Antibody recognition of a STAS domain protein

The target was a STAS domain-containing protein from Nitrospirota: MEETPITSMIPEASILRPLGDLTIFEAAQFHADLLALHQQEGPLHIDLREVTCMDSSCVQLMVAATRSGRVTVQGYSSRIRDKFEQIGFAQFLPTQES

The starting antibody Fv, numbered sequentially along each chain, was: VH: QVQLQQSGPELVRPGVSVKISCKGSGYTFTRHLMHWVKQSHAESLEWIGVINPGLGETNYNQKFKDKATMTVDISSSTAYLELARLTSEDSAIYYCARKEAMINALAYWGQGTLVTVSS VL: DIVMTQTPKFLLVSAGDKVTITCKASQSVSIGLTWYQQKPGQSPKLLIYYASNRYTGVPDRFTGSGYGTDFTFTISTVQAEDLAVYFCQQSLSKPWTFGGGTKVEIK

Structure prediction before any mutation:
Amino acid sequence: MEETPITSMIPEASILRPLGDLTIFEAAQFHADLLALHQQEGPLHIDLREVTCMDSSCVQLMVAATRSGRVTVQGYSSRIRDKFEQIGFAQFLPTQES
Amino acid sequence: QVQLQQSGPELVRPGVSVKISCKGSGYTFTRHLMHWVKQSHAESLEWIGVINPGLGETNYNQKFKDKATMTVDISSSTAYLELARLTSEDSAIYYCARKEAMINALAYWGQGTLVTVSS
Amino acid sequence: DIVMTQTPKFLLVSAGDKVTITCKASQSVSIGLTWYQQKPGQSPKLLIYYASNRYTGVPDRFTGSGYGTDFTFTISTVQAEDLAVYFCQQSLSKPWTFGGGTKVEIK
């Protein structure tokens, strides 16, 4: 009975891990990265652990990406959460423990 | 499919400026940042900076702020690196490079432009 | 600036040997560590991204590991075509910075 091949065929999670700033400077490239993420199979993740700041343009791109229902957002710092709260989008971040 | 084609080698005198070109093809030029890297010898790579072609905005490594000027011409999908007041320390190979989607690493590199500053 | 210290600077090995190169960052770069190969006369070629992921088309003999400040790159069974300079590079923080390179030569 061959159960190992089934396990090895399960798609690994696809993780987009932006590093550094996500501002209007990065927005077009971030959008391209989000489109590429959504072309992957399996679970989709955006890990914001290493994002130092976000402005409203990249916050809006991130919010739009989560509307697909396929994306788990994780790893965001309290500073990033506070930015979402400040501009009114906190409801789009899942609760996490820091 | 993605290709970065750079201008040919430059032999210049000290004190002169040089402008290197990098033409991007096989992708939407304005949607991807363009990086520049200096190689002064086989074991010395230095990041010069990055330009947003859509906005024309730049981020420089502070070391190169007074030496290098990055610009773009969107209509020709070409990025430029201008090096001012050249000295022998500016003799190097200069690369343009672009990251792969989803990856914070430079997957696409131009062939390099050799700049030689002779006395 | 984050200083990337790469060791050794030079390796002379035989085909079939295992090559191990280390890269140490002056402060944490998390997973933001890339390995490049530059063969003589060529542009750098991406091998490993996010510390341990092989880029498309990169043979299985090339592996990377590490997190934070201490990173390791390995060629499990070196081949003649692997003669190159290898660089680590951090891309967490601008300015992006490279290690000093490791020249690998085959006896």

All structures and outcomes described here were predicted by computation at the binding interface, and none was measured.

The first step changed N to Q at heavy position 104, in CDR-H3, and predicted affinity rose. The asparagine had rested against the target's L19. Glutamine kept that contact and added a hydrogen bond to the L19 backbone, probably because its extra methylene carried the amide within reach. This variant became the current lead.

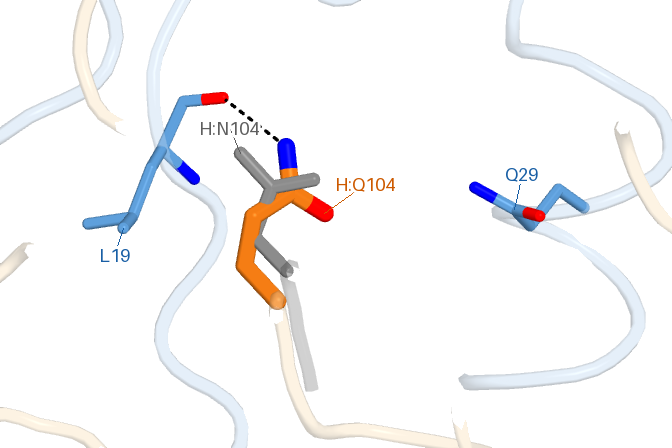
Heavy N to Q at position 104 near target L19 and Q29, with the old side chain gray, the new one orange and target residues blue. Each close-up shows one of several predicted models, with close polar atoms joined by dashes; some don't hold up in repeat predictions, and the text doesn't count them.

Next came L to F at heavy position 33, in CDR-H1. Computed binding went down sharply, and the mutation was dropped. The leucine had lain against target F25 and Q29, with a backbone hydrogen bond to Q29. With phenylalanine the model could not place the antibody reliably, which suggests that a rigid ring was too bulky here.

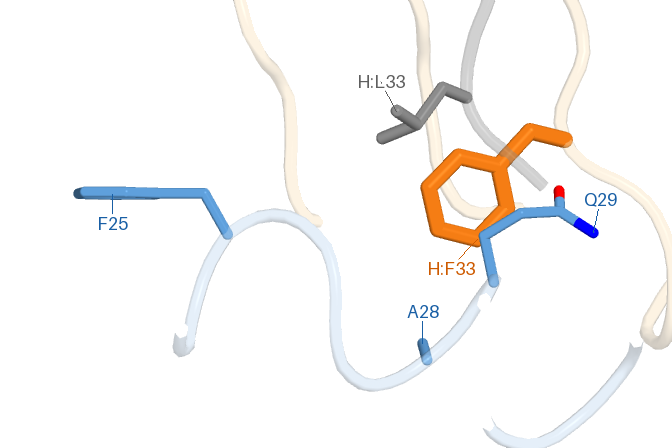
Heavy L to F at position 33, with target F25, A28 and Q29.

The third step made four light-chain mutations: S to L at position 30, Y to R at 49, S to T at 52 and K to Y at 94. The calculation strongly disfavored them, and the lead stayed. Light S30 had hydrogen-bonded to target E50, and light K94 had formed a salt bridge with target E26, whereas the other two positions made little or no contact. No dependable complex emerged. Removing polar partners for those glutamates is a plausible cause, though no mutation was tested alone.

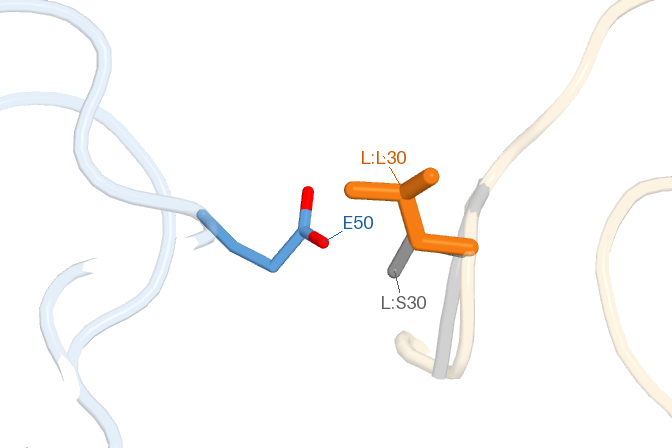
Light S to L at position 30 beside target E50, with the variant laid onto the earlier design's pose.

The fourth step combined heavy N to Y at position 52 and K to R at 99 with light S to A at 91 and K to R at 94. It came out behind in the prediction and was set aside. Heavy N52 had touched target F25 and hydrogen-bonded to its backbone, but tyrosine lay against target A28 instead, and heavy L33 and V50 also lost F25. Light R94 failed to keep the salt bridge to E26. Heavy R99 preserved the lysine's contacts, and light 91 remained marginal. The weakened hold on F25 and E26 may have outweighed new light-chain packing around target L19.

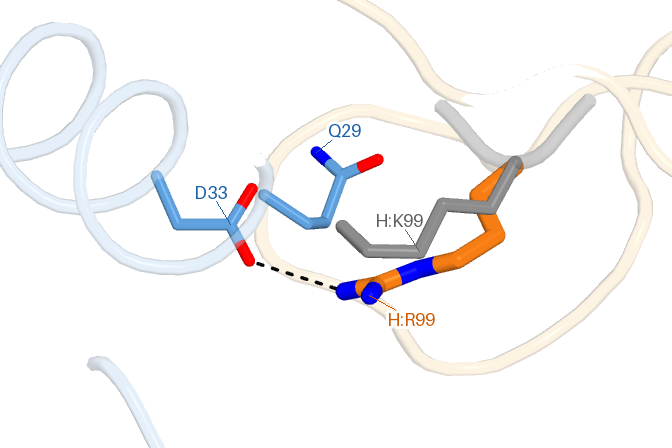
Heavy K to R at position 99, with target Q29 and D33.

Changing G to L at light position 32, in CDR-L1, made the antibody much less likely to bind, by the model, so glycine stayed. It had only grazed target L19, yet leucine left no reliable binding arrangement. There may have been too little room for a large side chain, or the loop may have needed glycine's flexibility.

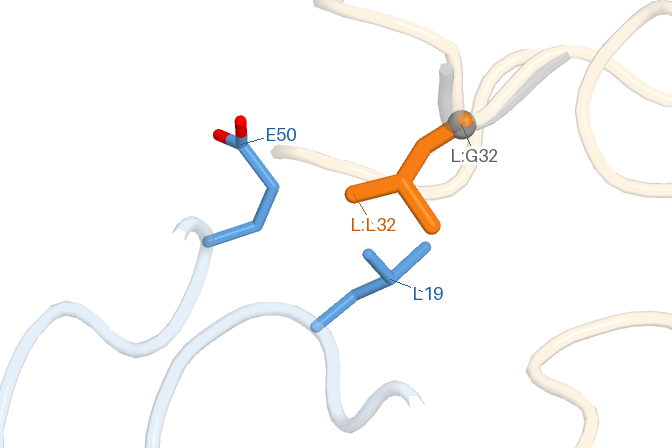
Light G to L at position 32 near target L19 and E50, with the variant laid onto the earlier design's pose.

The sixth step made K to R at heavy position 99, in CDR-H3, on its own. Computed binding went up, giving a new lead. Like lysine, arginine lay against target Q29 and formed a salt bridge with D33, but it also hydrogen-bonded to Q29. Its broad guanidinium group seems well suited to these neighboring polar residues. The same mutation had been part of the fourth step, showing how a combination can mask a useful change.

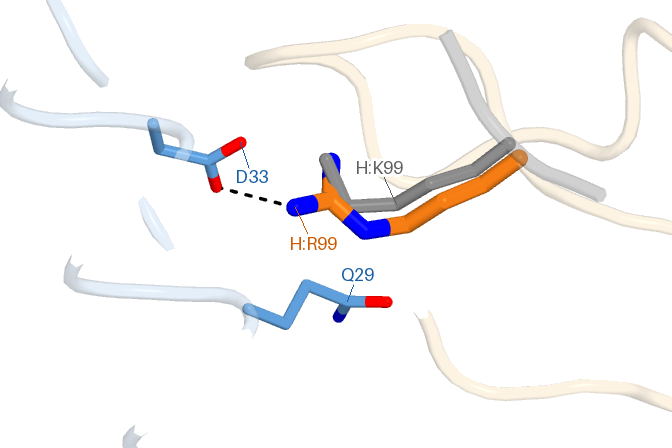
Heavy K to R at position 99, shown against target Q29 and D33.

Heavy A to N at position 101 was then tried with light I to L at 31, G to A at 32 and L to V at 92. Predicted affinity fell, and none was kept. Heavy N101 gained a hydrogen bond to target Q29 and contact with A32 and A36. However, light 31 lost its packing on target L19 and E50, light 92 lost its faint contacts, and light A32 still only brushed L19. Heavy L33 also let go of Q29, and heavy N59 of F25. The local gain apparently did not repay these scattered losses.

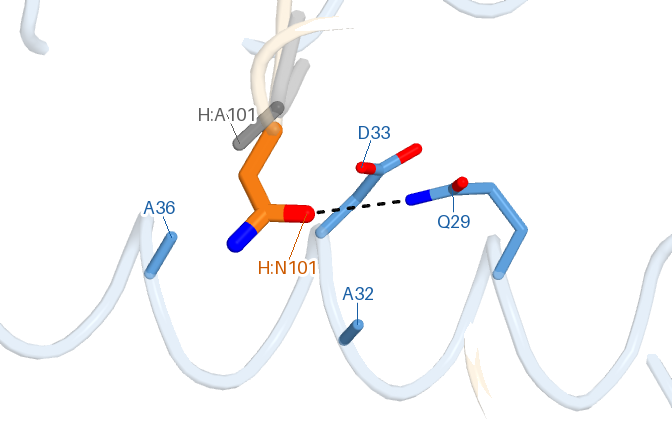
Heavy A to N at position 101, with target Q29, A32, D33 and A36.

The eighth step changed R to N at heavy position 99. It came out far behind in the prediction, and arginine was retained. The short, neutral asparagine lost the salt bridge to target D33 and scarcely reached Q29. Taken with the lysine and arginine results, this points to a need for length and positive charge.

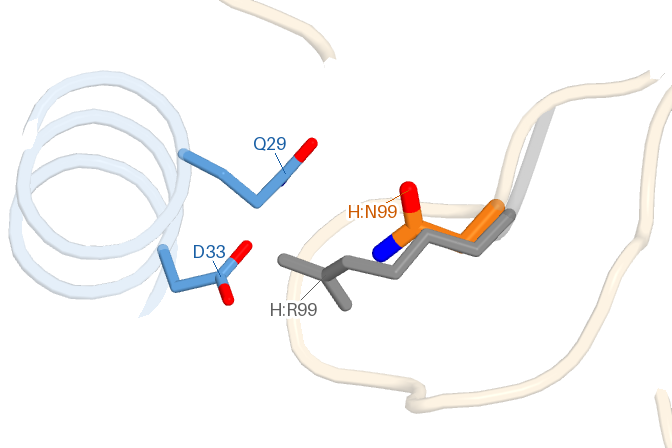
Heavy R to N at position 99, with target Q29 and D33.

Four heavy-chain mutations followed: R to S at position 31, E to A at 57, N to I at 59 and M to R at 102. The calculation favored the set, which became the current lead. Methionine 102 had lain against target L16, D33, A36 and L37. Arginine kept L16, L37 and the backbone hydrogen bond to D33, while reaching A13, forming a salt bridge with E12 and hydrogen-bonding to the backbones of E12 and I15. Its hydrocarbon stem could thus stand in for methionine while its tip found polar partners.

Heavy A57 and I59 still met target F25, now with nonpolar side chains, and heavy 31 remained peripheral. Light Y49 gained a hydrogen bond to E12, and heavy H32 gained one to Q29 as heavy R99 lost its own. Position 102 changed its contacts most, but the predicted gain belongs to the whole set.

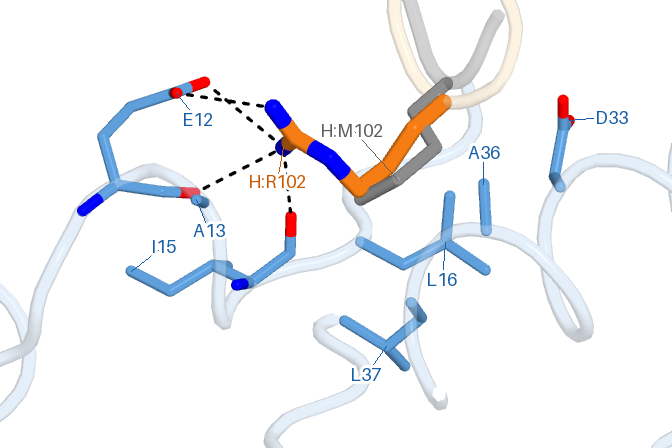
Heavy M to R at position 102, with target E12, A13, I15, L16, D33, A36 and L37.

With I to V at light position 31, predicted affinity held about level, and the lead was unchanged. Isoleucine had by then only skimmed target R17 and L19, and valine skimmed R17 alone. The salt bridge from light K94 to target E26 also disappeared, so it may not be essential.

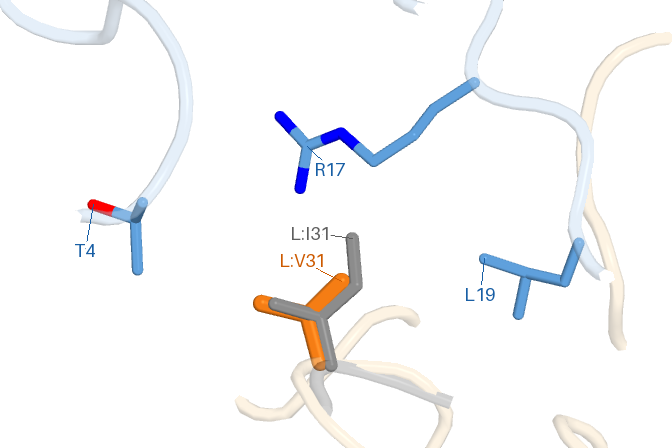
Light I to V at position 31, with target T4, R17 and L19.

The eleventh step changed heavy S to L at position 31, A to I at 57, I to N at 59 and E to G at 100. Computed binding went down steeply, and the set was discarded. The mutated positions hardly changed partners: 57 and 59 still met target F25, 31 stayed at the edge, and 100 had no lasting contact. Elsewhere, packing on target I24 and E12 was lost, while contacts with Q29 were reshuffled. Glycine may have loosened CDR-H3, but the contacts do not account for so large a drop.

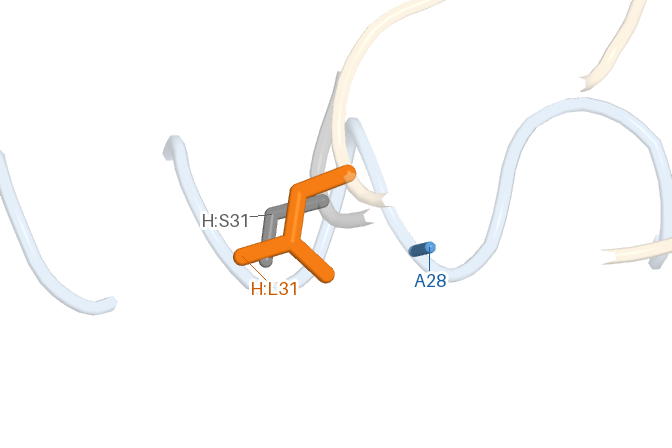
Heavy S to L at position 31, beside target A28.

Changing I to L at heavy position 51, in CDR-H2, left computed binding essentially unchanged, and it was not adopted. Both isomers lay at the fringe of target F25, so the exchange probably mattered little to the interface.

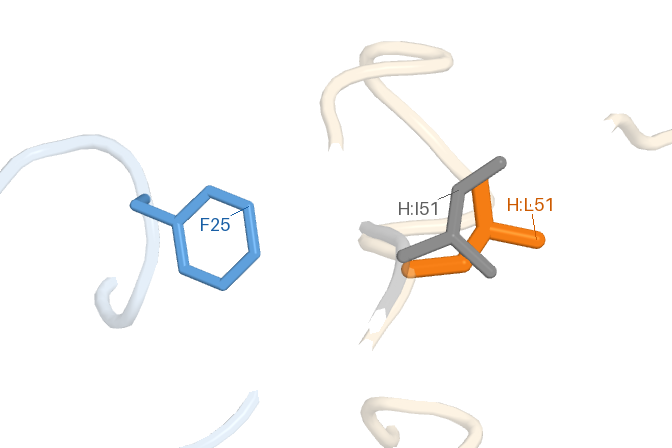
Heavy I to L at position 51, beside target F25.

The thirteenth step changed heavy S to L at position 31, A to N at 57, R to M at 102 and Q to N at 104. By the model, this variant was far less likely to bind, and the lead stood. Methionine gave up the links to target E12, A13 and I15, and asparagine 104 lost the hydrogen bond to L19. Positions 31 and 57 changed little in their contacts. The CDR-H3 reversions are the likeliest explanation, although only position 104 had been tested separately.

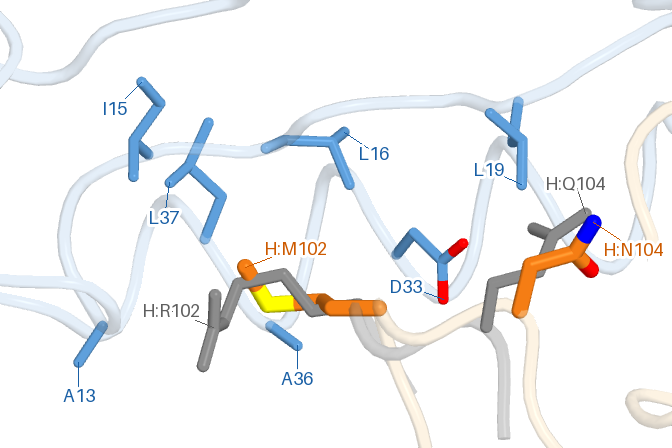
Heavy R to M at position 102 and Q to N at 104, with target A13, I15, L16, L19, D33, A36 and L37.

L to F at heavy position 33 was then tried in the current lead. Predicted affinity fell sharply, and leucine stayed. Its packing on target F25 and backbone hydrogen bond to Q29 again gave way to an uncertain complex, so the intervening mutations had apparently made no room for the ring.

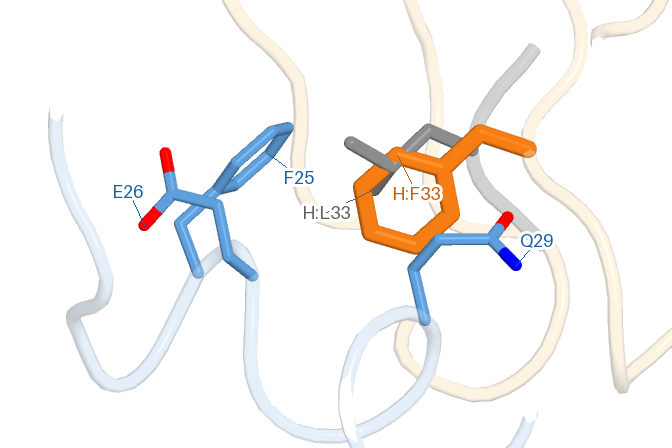
Heavy L to F at position 33, with target F25, E26 and Q29.

The fifteenth step, Q to F at heavy position 104, came out about even in the prediction, and glutamine was kept. Phenylalanine gave up the hydrogen bond to target L19 but lay against both P18 and L19. Added nonpolar contact may have replaced the bond, suggesting that this position rewards reach beyond asparagine's through either chemistry.

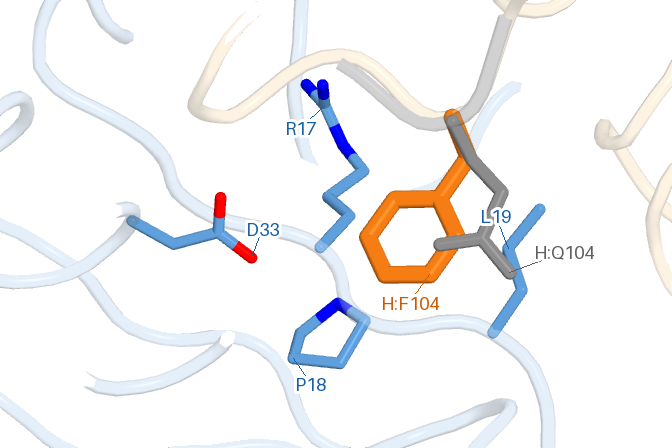
Heavy Q to F at position 104, with target R17, P18, L19 and D33.

G to R at light position 32 was heavily disfavored by the calculation and was not carried forward. Where glycine had sat just within reach of target L19, arginine left the complex without a trustworthy arrangement. Since greasy and charged replacements behaved alike, bulk was the likely problem.

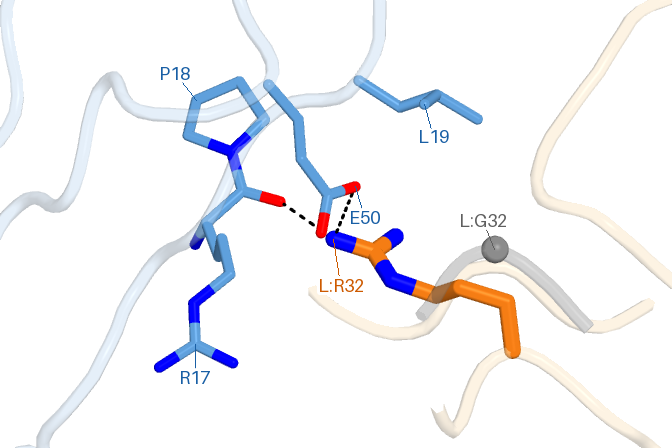
Light G to R at position 32, with target R17, P18, L19 and E50.

The seventeenth step changed heavy S to K at position 31, N to S at 52, A to E at 57 and R to M at 102. Computed binding went down, and the lead was retained. The lysine gained a hydrogen bond to the target's H31, and the glutamate still touched target F25. Serine, however, lost the hydrogen bond to the F25 backbone. Methionine again fell short of target E12, and light Y49 and N53 lost their packing there too. These losses probably outweighed the new bond, though their shares are unknown.

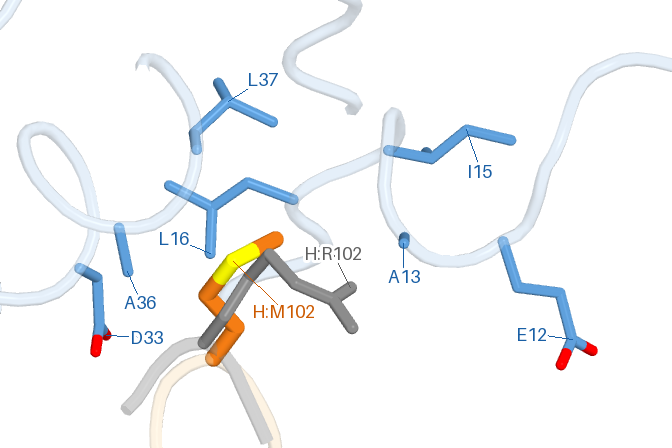
Heavy R to M at position 102, with target E12, A13, I15, L16, D33, A36 and L37.

The best design overall came from the ninth step. It carried heavy S31, A57, I59, R99, R102 and Q104 with the original light chain. Its interface was modelled with confidence, and its predicted binding was far better than at the start.

Its sequence was: VH: QVQLQQSGPELVRPGVSVKISCKGSGYTFTSHLMHWVKQSHAESLEWIGVINPGLGATIYNQKFKDKATMTVDISSSTAYLELARLTSEDSAIYYCARREARIQALAYWGQGTLVTVSS VL: DIVMTQTPKFLLVSAGDKVTITCKASQSVSIGLTWYQQKPGQSPKLLIYYASNRYTGVPDRFTGSGYGTDFTFTISTVQAEDLAVYFCQQSLSKPWTFGGGTKVEIK

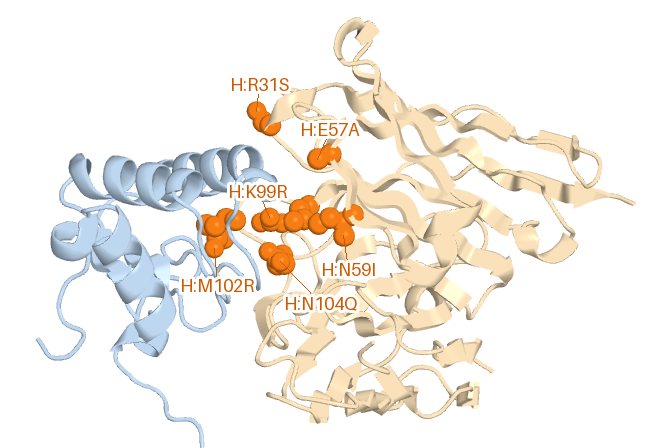
The whole final complex, with the target pale blue, the binder pale orange and the side chains that differ from the start as orange spheres.

On this target, the predictions favor a close fit around the helix bearing F25 and Q29. Heavy L33, V50, A57 and I59 supplied aliphatic contact with F25, heavy N52 bonded to its backbone, heavy L55 covered I24, and heavy H32 bonded to Q29. In CDR-H3 they favor a long, positive side chain at 99 for target D33, best arginine, and glutamine or phenylalanine at 104 for L19. Arginine at 102, spanning from L16 and L37 to E12, also appears favored, although it was never isolated.

On the light chain, the best design kept polar partners for the target's glutamates, S30 for E50, Y49 for E12 and K94 for E26, with Y50 and L92 against L19. The predictions argue most clearly against phenylalanine at heavy 33, a large side chain at light 32 and a short, neutral one at heavy 99. More tentatively, they discourage replacing heavy N52 or stripping the glutamates of their partners.